Student: What surface of the target does this nanobody cover?

Tutor: It covers a patch of helices and adjoining loops on a pentatricopeptide repeat-containing protein from Stephania, possibly a single domain of it. A leucine, a tyrosine and a phenylalanine form a hydrophobic centre, bordered by polar side chains and exposed backbone. All structures and binding effects here are computed predictions, not laboratory measurements.

Student: The target sequence is: MIGGLAQHGHGREALNMFNHMLKEGVSPNHVALVSVLCACNHAGLVTEAKQYFSSMEESFGVEPKQEHYACMIDLLGRAGRLDEAMELVDNMPFEVTAPVWGCPPWCLKNS

The starting nanobody, numbered sequentially rather than by an antibody scheme, is: QVQLVETGGGLVQPGGSLKLSCAASGSVSSIYKSGWYRQAPGKQRELVATMIGLIVVESEDSVKGRFTISRDNAKNTVYLQMNSLKPEDTAVYYCNARIDRDDYEQYWGQGTQVTVSS

Structure prediction before any mutation:
């Protein structure tokens, strides 16, 4: 469950730690990237999350997996960015099951 | 071979804004690390801000909150948005890039002059 990796109330702190690792030349793996995306998700940091996600493969050589997509889709959905969330759903190379998402992102946020 | 070309410099009044662009061309498939540096007359070149991928990893304290480094994935172009400019920001601004994570070769642009004067 991706949600279990989120850090409550400490999103900026987790990002600062992750960015410090990058500055020191430490290459992140898929678990570290799940952790930072979940921190962004918990804190509602859409712009930062998109930057990490977009950098995964090109800059770090880490192919996004189900948990990375699910975290981004949930974040975008909860932020009311449903068109962007649906674009990620359409472009992922696999299907994400309902337990990973909680509530489907396309049905929330503006009611 | 990679070339970096900066544009967007000029004369601006204190409190004004400029957006610098650095376009990478040549044998470029991606940019791993990029950054902006500046050099005022008679001073050493100093770091302004750097990115790895799309992630800002360093920003000089005197420009935090005023300058924003960013980049366009599709265009191999790096930007520096400069707001609330001060006379002490007057310098030649240089773009720097590393193209490959495993190759430490750095490329520099020729620089663009930014002058903040009333």
């Amino acid at each position: 469950m991706i949600g279990g990796l989120a850090q409550h109330g400490h999103g900026r702190e987790a990002l600062n730690m992750f960015n410090h690792m990058l500055k020191e030349g430490v290459s992140p793996n898929h678990v570290a990237l799940v952790s930072v995306l979940c921190a962004c998700n918990h804190a509602g940091l859409v712009t930062e999350a998109k930057q990490y996600f977009s950098s995964m493969e090109e800059s770090f050589g880490v192919e996004p997996k189900q948990e990375h997509y699910a975290c981004m889709i949930d974040l975008l959905g909860r932020a009311g960015r449903l068109d962007e969330a649906m674009e990620l759903v359409d472009n992922m190379p696999f299907e994400v099951t309902a337990p990973v998402w909680g509530c489907p992102p396309w049905c929330l946020k503006n009611s | 071979q990679v070339q970096l070309v900066e544009t967007g410099g000029g004369l601006v009044q204190p409190g004004g804004s400029l957006k610098l662009s650095c376009a990478a061309s040549g044998s470029v498939s991606s940019i791993y690390k990029s950054g902006w540096y500046r050099q005022a007359p008679g001073k050493q070149r100093e770091l302004v801000a750097t990115m790895i991928g799309l992630i800002v990893v360093e920003s000089e304290d005197s420009v935090k909150g005023r300058f924003t480094i960013s980049r366009d994935n599709a265009k191999n172009t790096v930007y520096l948005q400069m707001n609330s400019l001060k006379p002490e920001d007057t310098a030649v601004y240089y773009c720097n890039a590393r193209i490959d994570r495993d190759d430490y070769e750095q490329y520099w642009g020729q620089g663009t002059q930014v002058t903040v004067s009333s």

What does changing the binder's isoleucine 55 to arginine do?

Tutor: It is predicted to be damaging. Ile55, in CDR2, rests against that hydrophobic centre, the target's Leu22, Tyr52 and Phe60. With arginine there is no reliable pose, probably because burying a charge there is costly. The starting design remains our baseline.

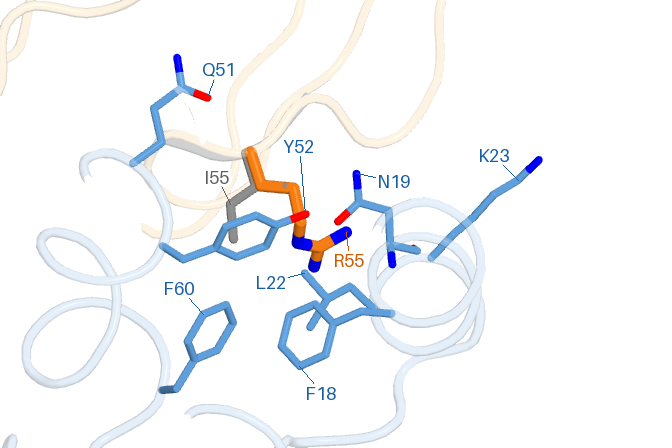
Isoleucine 55 to arginine, overlaid on the earlier pose, with the old side chain gray, the new one orange and target residues, including Leu22, Tyr52 and Phe60, blue. Only one of the repeated predictions is pictured each time, with dashes for its possible hydrogen bonds; some don't hold up in repeat predictions, and the text doesn't count them.

Student: And its neighbour, leucine 54 to asparagine?

Tutor: This is predicted to be tolerated, without a gain, so it is not kept. Leu54 leans on the target's Gln51, whereas asparagine hydrogen-bonds to its Ser54, and both make a backbone bond to its Ser55. The trade appears even.

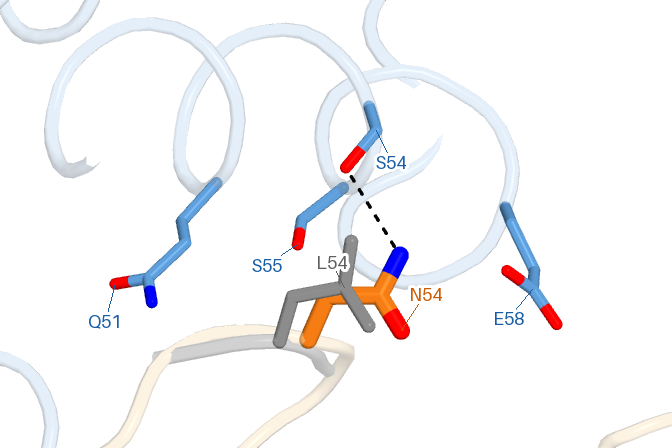
Leucine 54 to asparagine, near target Gln51, Ser54 and Ser55.

Student: What about glycine 53 to asparagine?

Tutor: The variant is predicted to bind much more weakly. This CDR2 glycine just grazes the target's Ser55 and Ser59, and its replacement leaves the docking uncertain. There may be no room for a side chain, or the loop may need glycine's unusual backbone angles.

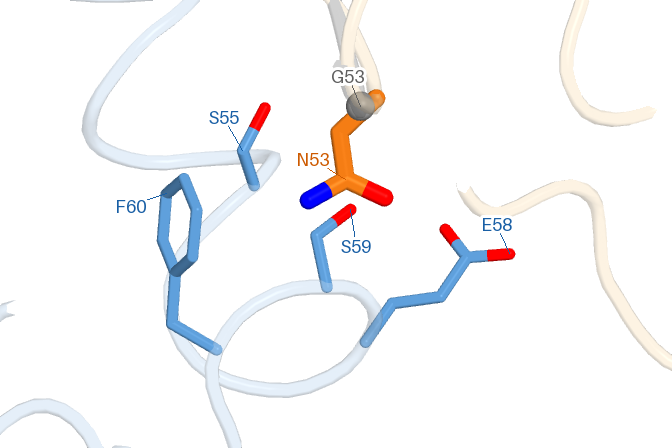
Glycine 53 to asparagine, overlaid near target Ser55 and Ser59.

Student: In CDR1, how does lysine 33 to arginine fare?

Tutor: Predicted binding is essentially unchanged, and the baseline stays. Lys33 has no stable contact, and arginine only brushes the target's Lys23, apparently too lightly to matter.

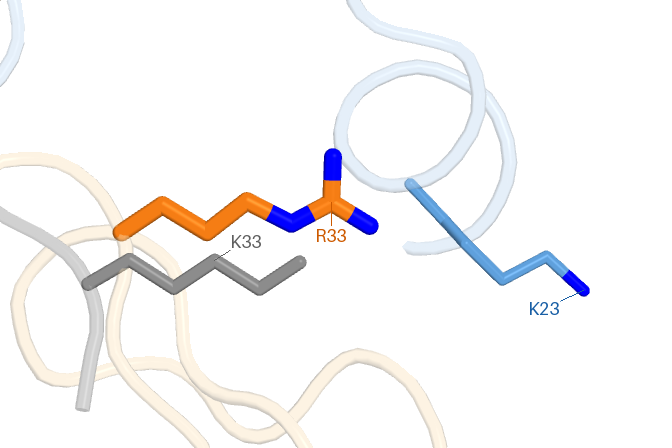
Lysine 33 to arginine, near target Lys23.

Student: Suppose we combine isoleucine 52 to leucine with glycine 53 to valine?

Tutor: That is predicted to be severely damaging. The binder's Ile52 normally lies against the target's Leu22 and Phe60, but this variant has no convincing placement. Losing the glycine could be enough, though the two effects cannot be separated.

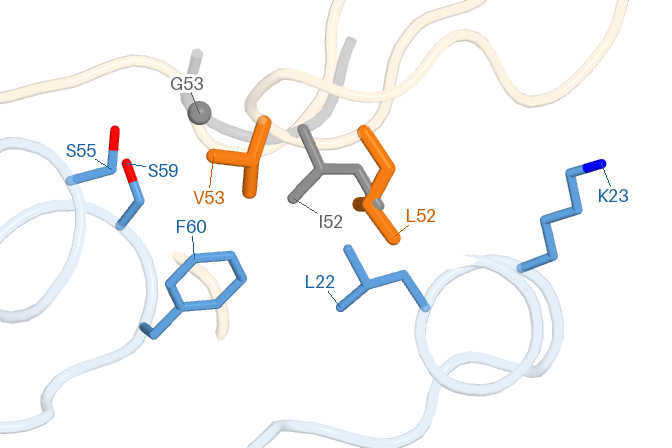
Isoleucine 52 to leucine and glycine 53 to valine, near target Leu22, Ser59 and Phe60.

Student: And isoleucine 52 to leucine with arginine 101 to asparagine?

Tutor: Much weaker binding is predicted, with no dependable pose. Arg101, in CDR3, hydrogen-bonds to the backbone of target Phe60. Asparagine may be too short to reach, and leucine's different branching may spoil the packing at 52.

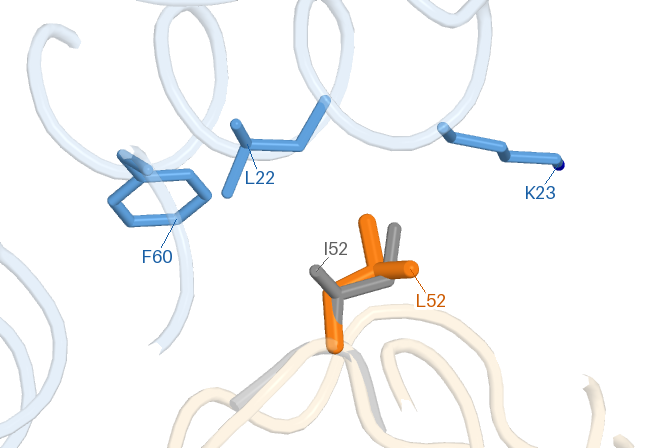
Isoleucine 52 to leucine, overlaid near target Leu22 and Phe60.

Student: What happens with serine 29 to arginine plus isoleucine 55 to phenylalanine?

Tutor: The variant is predicted to bind more tightly and becomes the baseline. Phe55 meets the same hydrophobic trio as isoleucine, but the nanobody shifts. Its Tyr32 now lies against target Phe60, its Lys33 bonds to the backbone of target Leu22, and its Leu54 backbone switches from target Ser55 to Ser59.

In CDR1, Ser29 only skims the target's Glu58, and Arg29 has no lasting contact. That points to the new ring, which suits aromatic neighbours, although this pair alone cannot establish it.

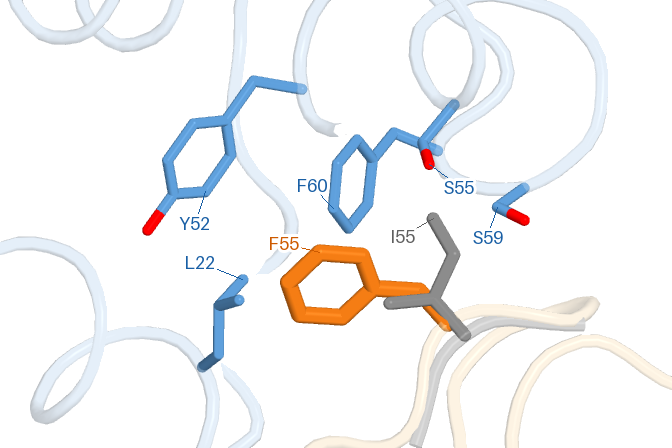
Isoleucine 55 to phenylalanine, with the old binder overlaid on the new pose, near target Leu22, Tyr52 and Phe60.

Student: How about tyrosine 32 to asparagine?

Tutor: It is predicted to be highly damaging. Tyr32 both hydrogen-bonds to target Ser27 and packs against target Phe60. The variant has no settled pose, plausibly because asparagine lacks the reach and surface for both jobs.

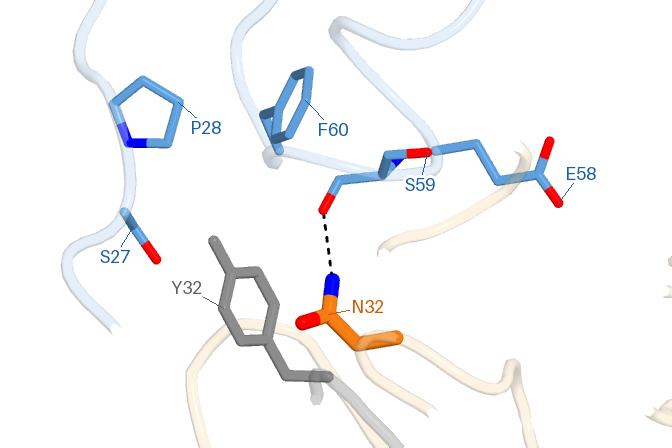
Tyrosine 32 to asparagine, near target Ser27 and Phe60.

Student: And tyrosine 32 to valine with glutamate 58 to tyrosine?

Tutor: Predicted binding falls sharply, and no trustworthy pose emerges. Valine is hydrophobic but offers neither ring nor hydroxyl. The binder's Glu58, in CDR2, rests against target Lys23, so its replacement may contribute too.

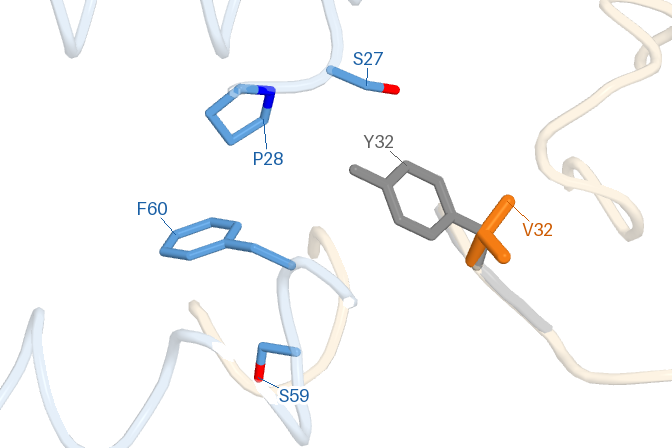
Tyrosine 32 to valine, overlaid near target Ser27 and Phe60.

Student: What of leucine 54 to phenylalanine with phenylalanine 55 to tryptophan?

Tutor: This variant is predicted to bind far more weakly. In the baseline, Leu54 bonds to target Ser59 through its backbone while Phe55 occupies the hydrophobic centre. Enlarging both leaves the placement unresolved, perhaps through crowding.

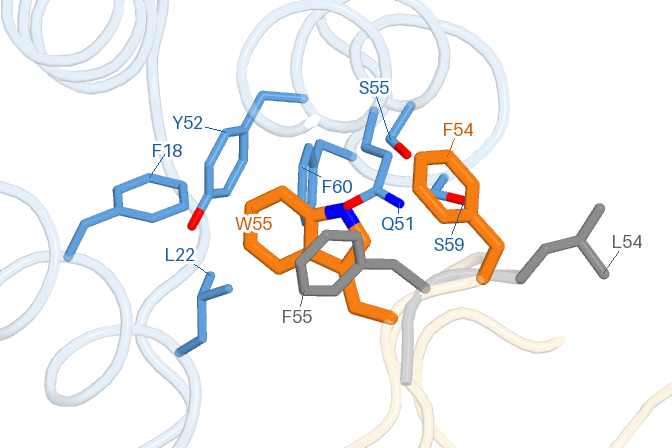
Leucine 54 to phenylalanine and phenylalanine 55 to tryptophan, overlaid near target Tyr52, Ser59 and Phe60.

Student: What does lysine 33 to arginine do on this baseline?

Tutor: Here it is predicted to be advantageous, and it is carried forward. Lysine bonds to the backbone of target Leu22, while arginine reaches that of both Leu22 and Lys23. Its guanidinium group can donate several hydrogen bonds, which suits exposed carbonyls at a helix end. The shifted pose probably explains why a previously neutral mutation now helps.

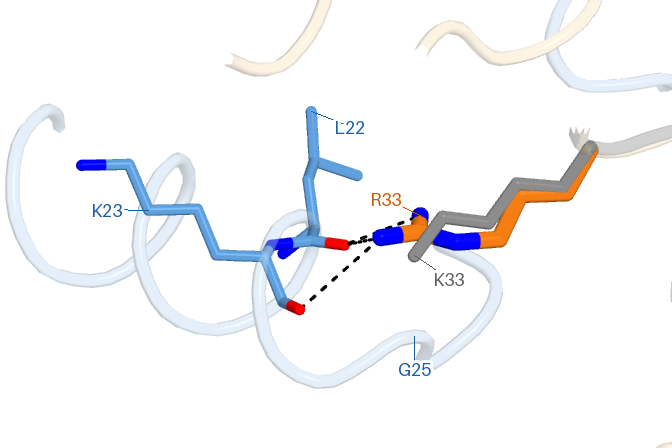
Lysine 33 to arginine, near target Leu22, Lys23 and Gly25.

Student: And reverting phenylalanine 55 to isoleucine?

Tutor: That is predicted to be strongly damaging. Isoleucine still touches the hydrophobic trio, but the pose moves, and the binder's Tyr32 and Arg33 lose their bonds to the backbone of target Phe60 and Leu22, respectively. This isolates the value of Phe55, which seems to hold the nanobody where CDR1 can engage.

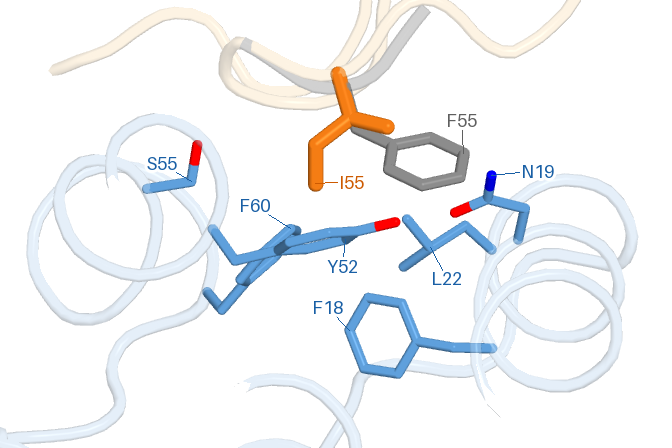
Phenylalanine 55 to isoleucine, overlaid near target Leu22, Tyr52 and Phe60.

Student: How does leucine 54 to asparagine fare in the present setting?

Tutor: Tighter binding is predicted, so it joins the baseline. The backbone bond to target Ser59 persists, and the binder's Arg33 gains packing against target Gly25. A polar residue may suit a spot where leucine no longer packs, but the contacts do not clearly explain the gain.

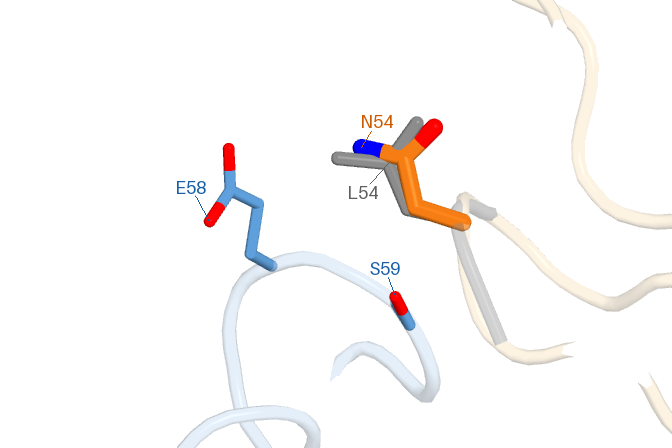
Leucine 54 to asparagine, near target Glu58 and Ser59.

Student: What about arginine 33 to glutamate with phenylalanine 55 to isoleucine?

Tutor: The pair is predicted to be very damaging. Glutamate cannot donate arginine's hydrogen bonds and finds no steady partner. The pose shifts, Ile55 lacks the ring's contact with target Leu22, and the binder's Tyr32 loses its bond to target Phe60. Both mutations may contribute.

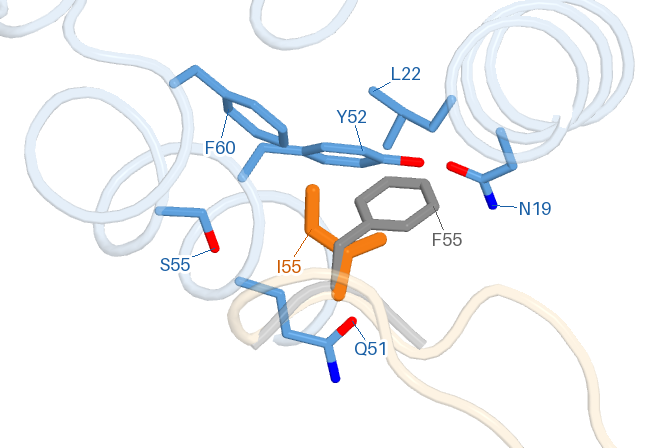
Phenylalanine 55 to isoleucine, overlaid near target Leu22, Gln51, Tyr52 and Phe60.

Student: And asparagine 54 to serine with phenylalanine 55 to leucine?

Tutor: Binding is expected to be much weaker, with no clear docking. Phe55 spans the target's Leu22, Gln51, Tyr52 and Phe60. Leucine keeps the hydrophobicity without the flat ring, suggesting that shape matters, though serine could share the blame.

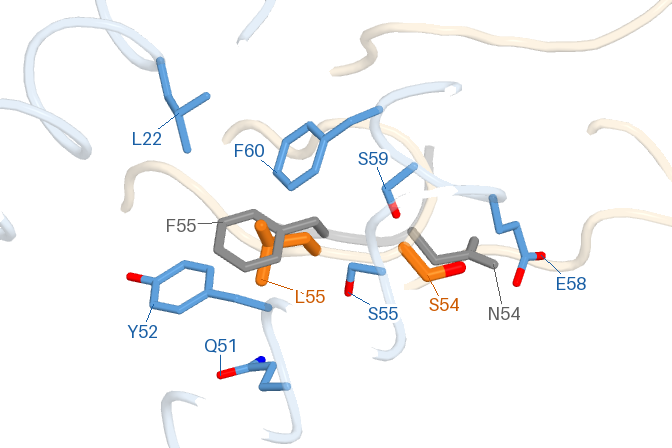
Asparagine 54 to serine and phenylalanine 55 to leucine, near target Tyr52, Ser59 and Phe60.

Student: What follows from glycine 53 to serine with phenylalanine 55 to aspartate?

Tutor: A large loss of binding is predicted, and the pose is undetermined. Serine adds a side chain close to target Ser59, while aspartate brings a charge to the hydrophobic centre. Either could disrupt the fit.

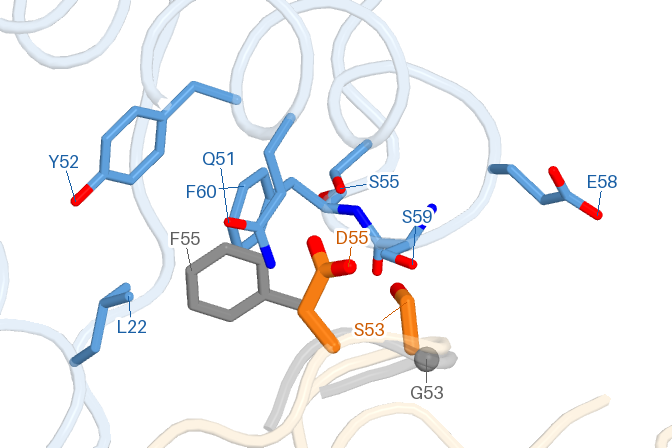
Glycine 53 to serine and phenylalanine 55 to aspartate, overlaid near target Leu22, Ser59 and Phe60.

Student: And phenylalanine 55 to isoleucine alone, with Asn54 present?

Tutor: It is again predicted to bind far more weakly. Isoleucine keeps the ring's partners, and in the shifted pose Asn54 bonds to the target's Ser54 and Ser55. That apparently cannot offset the bonds lost by the binder's Tyr32 and Arg33.

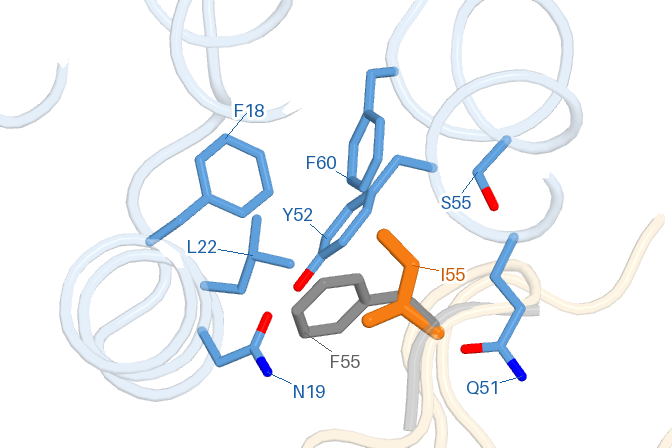
Phenylalanine 55 to isoleucine, overlaid near target Leu22, Tyr52, Ser55 and Phe60.

Student: What does arginine 33 to phenylalanine do?

Tutor: It is predicted to be severely damaging. The ring still touches target Gly25 but cannot hydrogen-bond to the backbone of target Leu22 and Lys23. A new salt bridge from binder Glu60 to target Lys23 does not rescue it, suggesting that position 33 needs donors more than bulk.

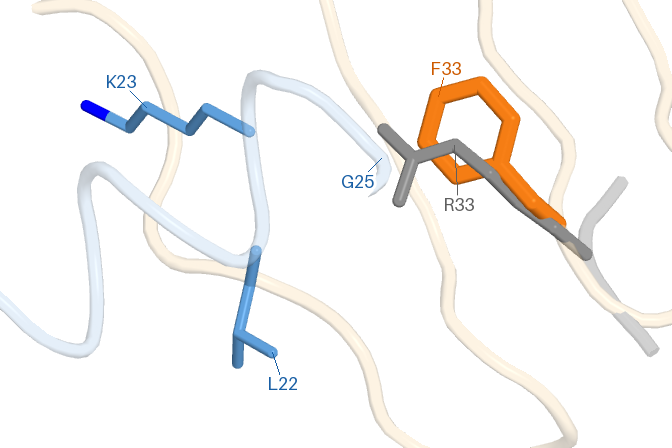
Arginine 33 to phenylalanine, near target Leu22, Lys23 and Gly25.

Student: And asparagine 54 to glutamate with phenylalanine 55 to alanine?

Tutor: Far weaker binding is predicted, without a credible pose. Alanine removes the ring covering the hydrophobic centre, and glutamate might be repelled by the target's nearby Glu58. Their separate shares are unknown.

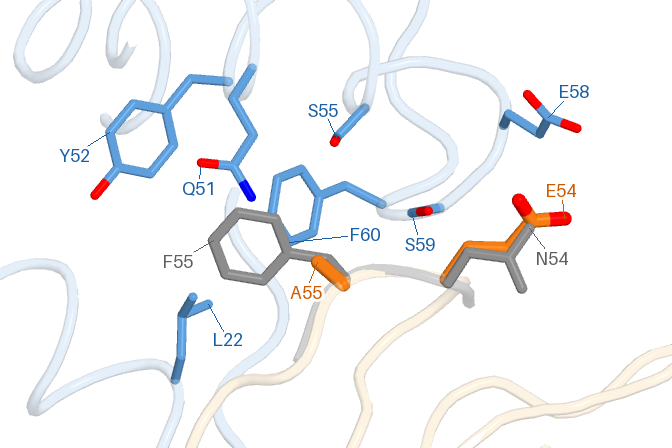
Asparagine 54 to glutamate and phenylalanine 55 to alanine, overlaid near target Tyr52, Glu58 and Phe60.

Student: Which design comes out best overall?

Tutor: The one carrying serine 29 to arginine, lysine 33 to arginine, leucine 54 to asparagine and isoleucine 55 to phenylalanine. It is predicted to bind far more tightly than the start, with a confidently modelled interface.

Its sequence is: QVQLVETGGGLVQPGGSLKLSCAASGSVRSIYRSGWYRQAPGKQRELVATMIGNFVVESEDSVKGRFTISRDNAKNTVYLQMNSLKPEDTAVYYCNARIDRDDYEQYWGQGTQVTVSS

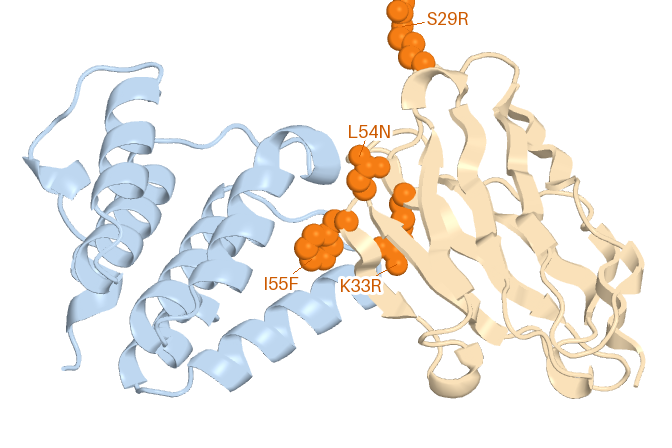
The final complex, with the target pale blue, the binder pale orange and side chains that differ from the start as orange spheres.

Student: So what does this target want from a binder?

Tutor: The predictions favor phenylalanine at binder position 55, against the target's Leu22, Gln51, Tyr52 and Phe60, flanked by the binder's hydrophobic Ile52 and Val57. They favor glycine at 53 and, in the pose seen with Phe55, asparagine at 54.

In CDR1 they favor tyrosine at 32, bridging target Ser27 and Phe60, and arginine at 33, donating hydrogen bonds to the backbone of target Leu22 and Lys23. Arg29 has no demonstrated role. In CDR3, Arg98, Arg101 and Tyr104 add hydrogen bonds along the target loop from Gly25 to Pro28, though none is tested alone.

They disfavor a charge or an aliphatic substitute at 55, a side chain at 53, a small residue at 32, the loss of donors at 33, and enlarging 54 and 55 together. The favored binder covers the hydrophobic centre in an orientation that lets its polar groups reach the exposed backbone around it.